The target surface covered by this binder lay across several strands and their neighbouring loops, with the tip of a helix alongside. It mixed methionines and aromatic side chains with a run of charged loop residues. The target was an 8-oxo-dGTP diphosphatase from Eubacteriales, and the binder was a 74-residue miniprotein with two helices joined by a loop.

Target sequence: MEMTTLCYIEKDDCYLMLHRVSKKNDVNKDKWIGVGGHFEKDETPEECLLREVKEETGLTLTSYQFRGIVTFISDKVGHAEYMCLYTADGYEGEMISCDEGTLEWVPKKDIYQLNLWEGDRIFHRLIAENAPFFSLKLRYEGDVLVEAKLNGQPV

Starting binder sequence: MRRSRSSSRREERREELERELEMAELAIAVLRQVIAQFEAAGGPQSPQQIRSLEAILRNLQEEYRATQELLAAV

Every structure and binding outcome described here was computed rather than measured. Each variant was made from the template, meaning the best design so far, and edited positions always belong to the binder. The starting design, the first template, could not be placed on the target with confidence.

The first variant changed L to F at position 26, in the first helix, and predicted affinity stayed about the same. Neither version had a reliable placement, so there were no contacts to compare, and L26 was retained.

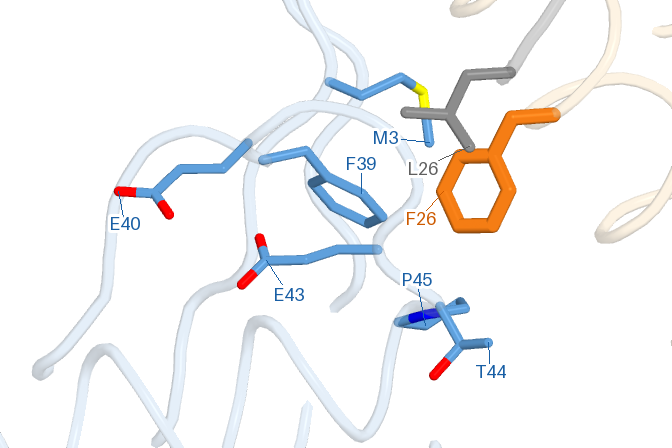
L to F at position 26, with the old side chain in gray, the new one in orange, and target residues including M3, F39 and P45 in blue. These views use one predicted model apiece and draw its polar contacts as dashes; the text goes by what most predictions agree on, which may be fewer bonds.

S to G at position 52, in the second helix, left predicted binding essentially unchanged. Glycine, which has no side chain, made no consistent contact with the target, and the template kept its serine.

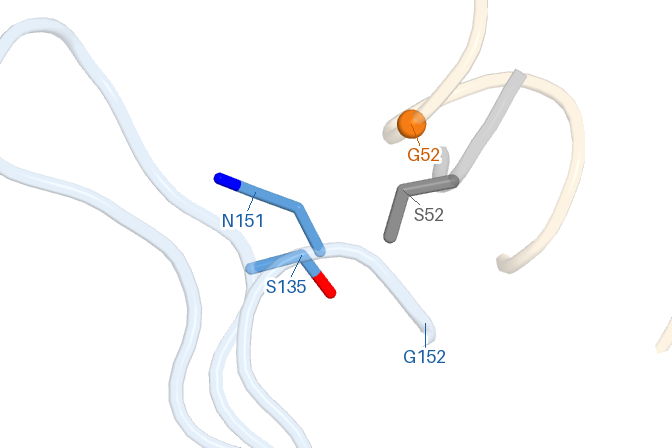
S to G at position 52, with target S135, N151 and G152.

With Q to E at position 48, also in the second helix, predicted affinity held level. Trading an amide for a negative charge of similar size left the binder's placement unresolved, and the edit was set aside.

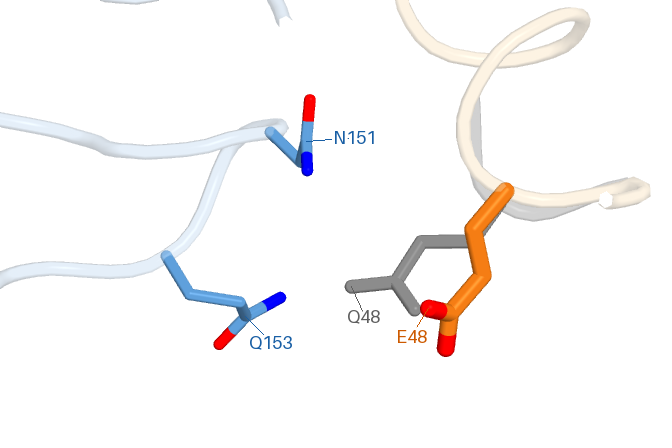
Q to E at position 48, with target N151 and Q153.

A variant combining L to R at position 53 with E to Q at position 63 was predicted to bind more weakly. Both edits made the second helix more positive, but without a dependable pose or separate tests, neither could be blamed. Both were dropped.

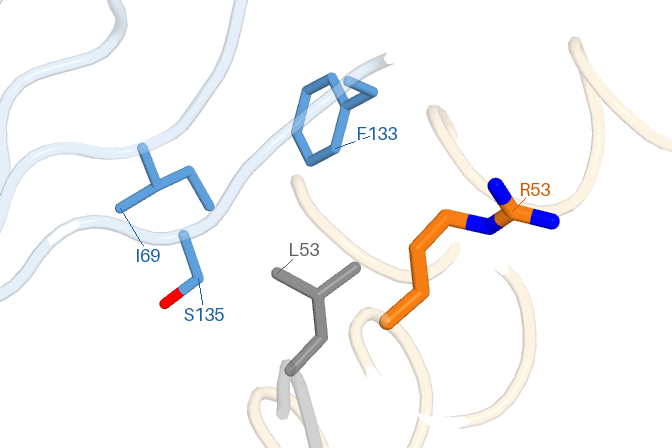
L to R at position 53, with target I69, F133 and S135.

L to M at position 53 made no appreciable difference to predicted affinity. Methionine preserved the nonpolar character while adding flexibility, yet the binder still had no settled position. Leucine stayed.

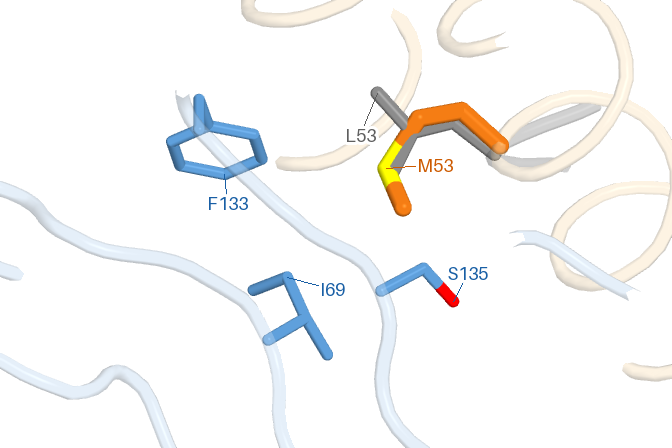
L to M at position 53, with target I69, F133 and S135.

After S to D at position 52, predicted affinity fell, and the edit was discarded. Aspartate is costly to bury and tends to suit the middle of a helix poorly, but the placement was too uncertain to support a specific explanation.

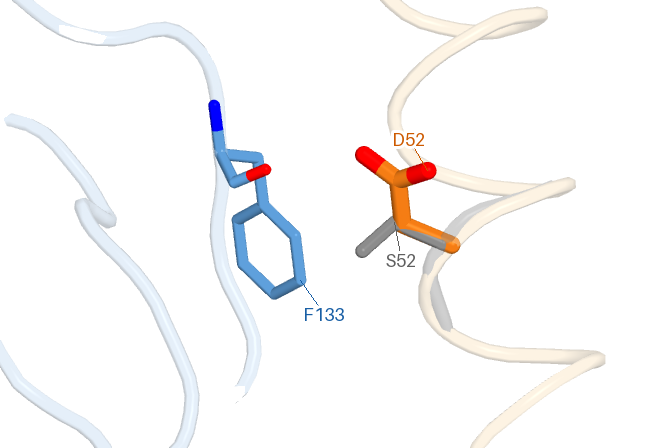
S to D at position 52, with target F133 and the old binder laid onto the new pose.

F to W at position 38 and I to R at position 56 together lowered predicted affinity. One enlarged an aromatic ring on the first helix, and the other put a charge on the second. No trustworthy contacts accounted for the decline, and the starting design remained the template.

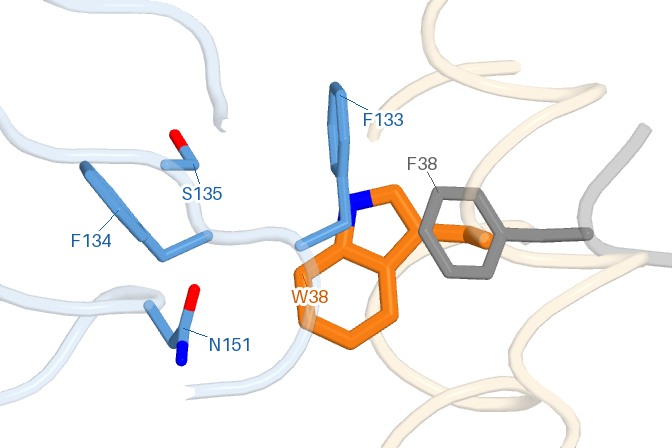
F to W at position 38, with target F133, F134, S135 and N151.

S to F at position 46, in the binder's loop, raised predicted affinity sharply. The binder now had a defined pose, although the new ring only grazed target P132. So light a contact hardly explained so large a gain; the phenylalanine may also have favored a loop shape that helped position the helices. This variant became the template.

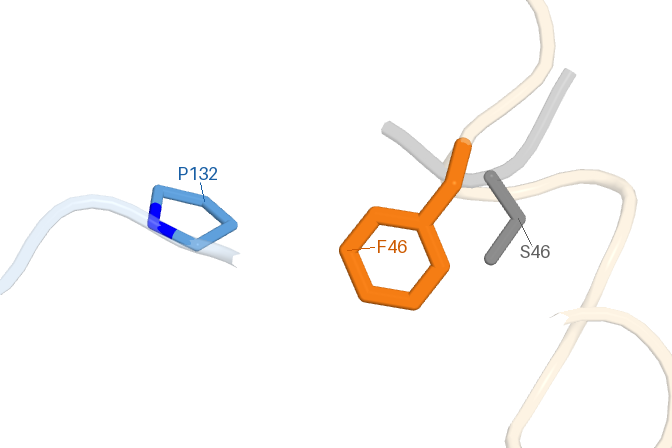
S to F at position 46, with target P132.

The variant with E to N at position 22, in the first helix, was predicted to bind more tightly. Glutamate had formed a salt bridge with target K41. Asparagine instead rested against K41 and hydrogen-bonded to both the backbone and the side chain of target D42. A neutral amide plausibly suited this largely acidic loop because it could donate hydrogen bonds without adding negative charge.

Elsewhere, binder M23 gained target F39, binder L26 moved from target F39 to D42, and binder V30 reached target F66, while binder L60 lost target M1. N22 was carried forward.

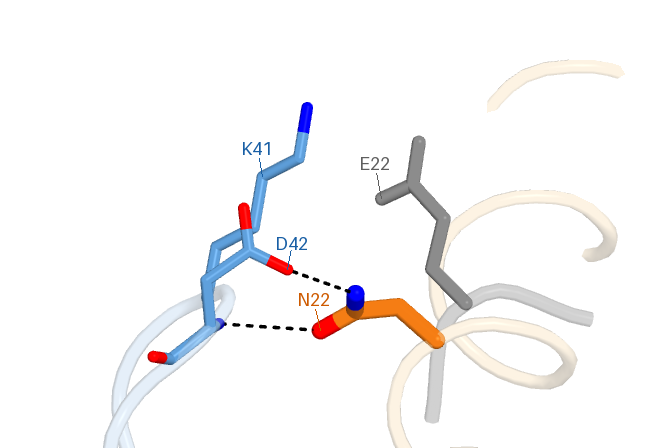
E to N at position 22, with target K41 and D42.

R to W at position 19 left predicted affinity about where it was. The arginine, on the first helix, had no persistent partner on the target, whereas tryptophan lay against target E40 and K41. Touching these charged, presumably exposed residues may have offered a large ring little benefit, and the edit was not kept.

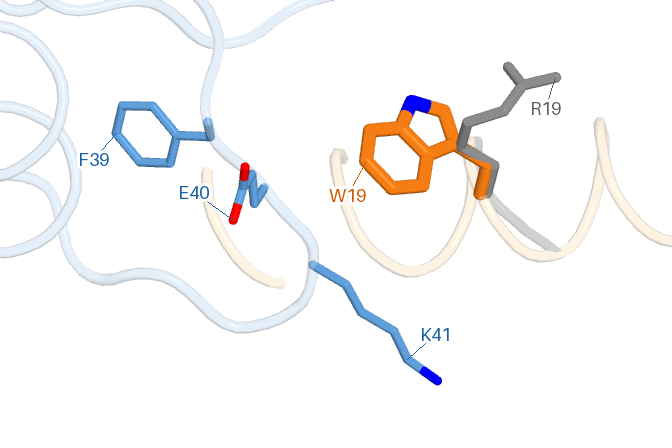
R to W at position 19, with target F39, E40 and K41.

When L to E at position 26 was paired with A to Y at position 27, predicted affinity fell steeply. Binder L26 had leaned on target D42 and binder A27 on target M3, but the variant could no longer be placed reliably. Glutamate may have been repelled by the acidic loop, or tyrosine may have been too bulky. The pair did not distinguish these causes, and both edits were rejected.

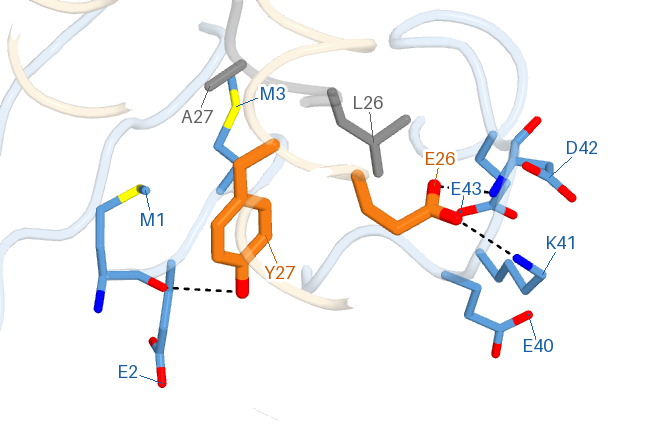
L to E at position 26 and A to Y at position 27, with target residues including M3, D42 and E43.

M to A at position 23, together with V to F at position 30, gave a variant predicted to bind far more weakly. In the template, M23 had covered target M3 and F39, and V30 had nestled among target M3, P45 and F66. With both edits, the pose became uncertain. A gap at one position, crowding at the other, or both could have been responsible. The template stood.

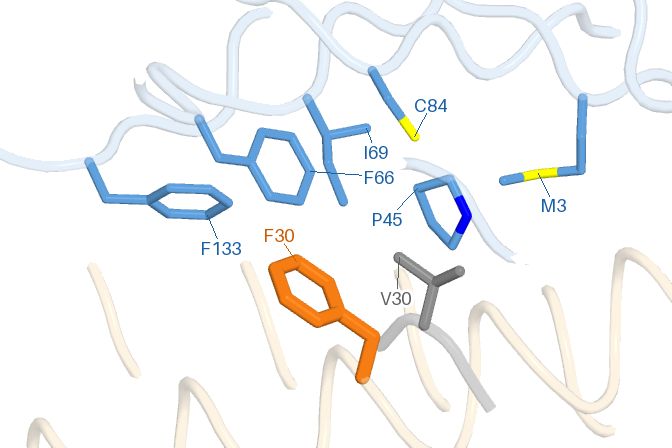
V to F at position 30, with target residues including M3, P45 and F66.

With L to I at position 31, in the first helix, predicted affinity rose. Both side chains contacted target I69, but binder L60 now regained target M1. Isoleucine branches closer to the backbone than leucine, and that difference in shape may have adjusted how the helices sat. I31 joined F46 and N22 in the template.

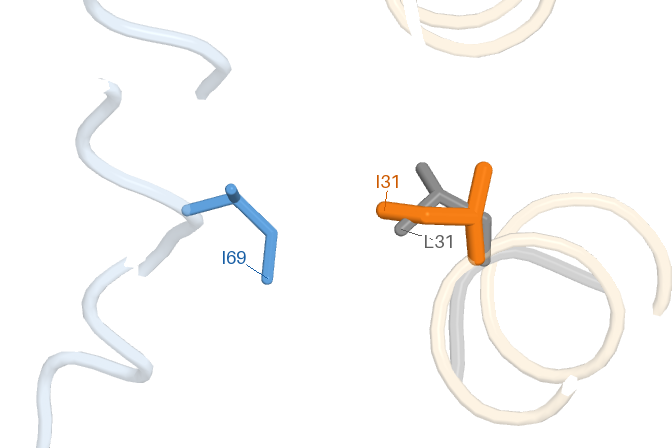
L to I at position 31, with target I69.

V to Y at position 30 caused a large drop in predicted affinity. Valine had fitted against target M3 and P45, whereas the tyrosine variant had no dependable pose. Consistent with the earlier pair containing F30, this single edit suggested that the site lacked room for an aromatic ring. Valine was retained.

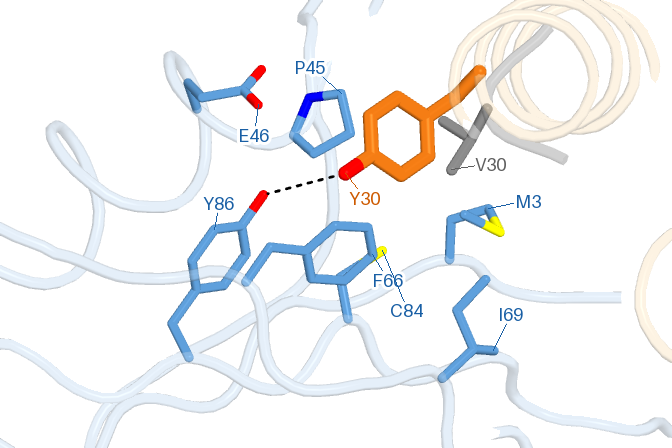
V to Y at position 30, with target residues including M3, P45 and F66.

The variant carrying L to D at position 53 was predicted to bind much more weakly. Leucine had lightly brushed target I69 and S135, and aspartate brushed only S135. Around it, binder I31 lost target I69, binder F46 lost target P132, and binder S52 lost its hydrogen bond to target S135.

New contacts did not compensate: binder Q37 met target F133, and binder Q48 and Q49 hydrogen-bonded to target Q153 and S135, respectively. A charge near nonpolar surface probably disturbed the fit, which would agree with the earlier tolerance of M53 and the decline of the pair containing R53. The edit was dropped.

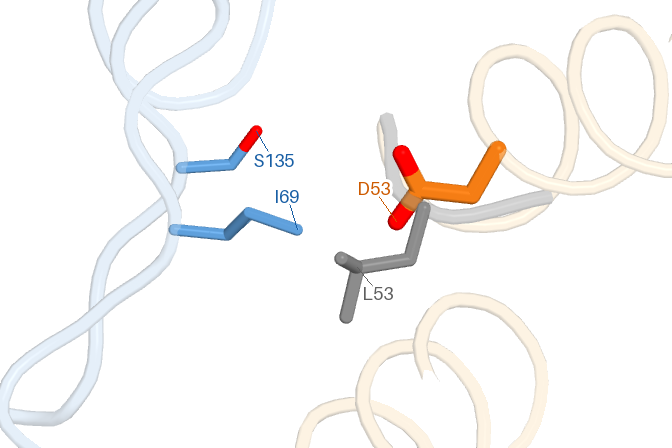
L to D at position 53, with target I69 and S135.

M to L at position 23 sent predicted affinity far down. Methionine had spread across target M1, E2, M3 and F39, while leucine only skimmed M1, M3 and F39. Binder F46 and L60 also lost their contacts with target P132 and M1, respectively. The site apparently needed the reach of a long, unbranched chain, which alanine had also lacked, so M23 stayed.

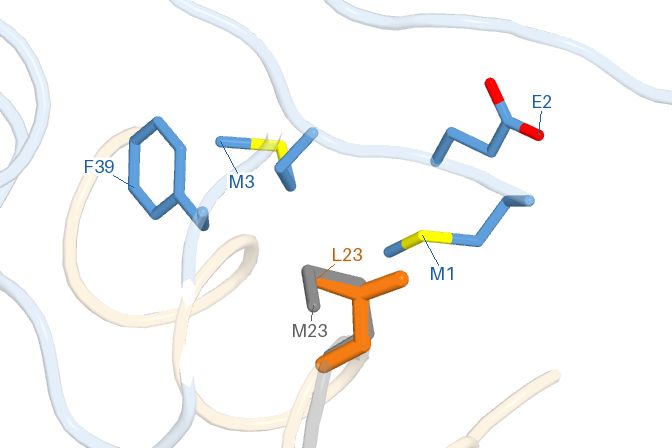
M to L at position 23, with target M1, E2, M3 and F39.

L to I at position 26 and Q to G at position 48 together raised predicted affinity. Isoleucine kept leucine's contact with target D42 and added target F39, a natural partner for a nonpolar side chain. Glutamine had made only glancing contact with target N151 and Q153, and glycine remained just within reach of N151. The added packing offered a plausible explanation, but neither edit was tested alone. Both entered the template.

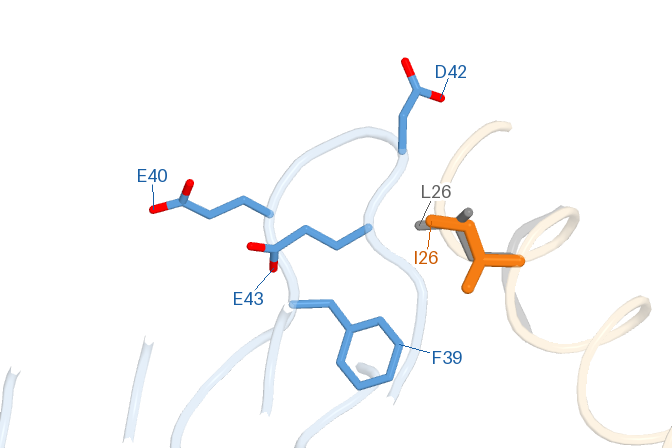
L to I at position 26, with target F39, E40, D42 and E43.

Following A to F at position 27, the binder was predicted to bind more weakly. Alanine had touched only target M3, while phenylalanine also reached target I69, Y82 and C84. Next door, however, binder I26 lost target F39 and gained target E43. The ring may have nudged the helix away from a better fit, as tyrosine here might have done earlier. Alanine was kept.

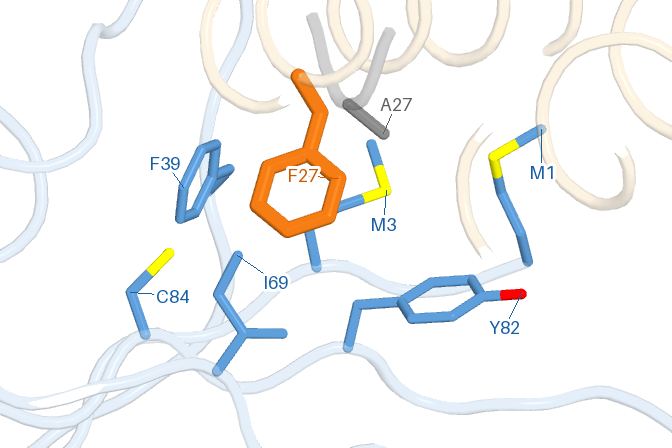
A to F at position 27, with target residues including M3, I69, Y82 and C84.

The best design overall combined E to N at position 22, L to I at positions 26 and 31, S to F at position 46, and Q to G at position 48. It had a confidently modelled interface and was predicted to bind far more tightly than the starting design.

Final binder sequence: MRRSRSSSRREERREELERELNMAEIAIAVIRQVIAQFEAAGGPQFPGQIRSLEAILRNLQEEYRATQELLAAV

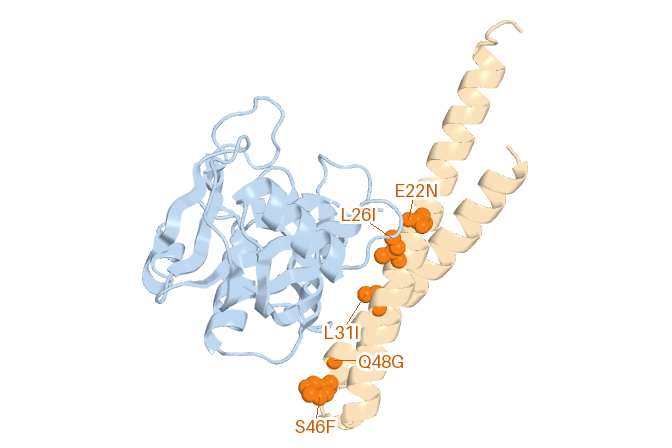
The final complex, with the target in pale blue, the binder in pale orange, and side chains that differ from the start as orange spheres.

Against this target, the predictions favored a first helix with closely fitted nonpolar side chains: a long, flexible M23 across target M1, E2, M3 and F39, a small A27 on target M3, and a compact V30 among target M3, P45 and F66. Isoleucine suited position 31, against target I69, and possibly position 26, against target F39 and D42. At position 22, the preference was for a neutral amide that could hydrogen-bond to target D42.

Farther along, binder V34 and F38 covered target F133, and phenylalanine was strongly favored over serine at position 46, beside target P132. The second helix supplied hydrogen bonds from Q49 to the backbone of target F133, from S52 to target S135, and from E63 to the backbone of target M1. Its nonpolar L53 lay on target S135, and its I56 and L60 on target Y82, with L60 also reaching target M1. Several of these positions were never tested individually.

The predictions argued against aromatic bulk at positions 27 and 30, a shorter side chain at position 23, and charge at position 53, most clearly aspartate. They favored preserving the fit of neighbouring residues over simply touching more of the target.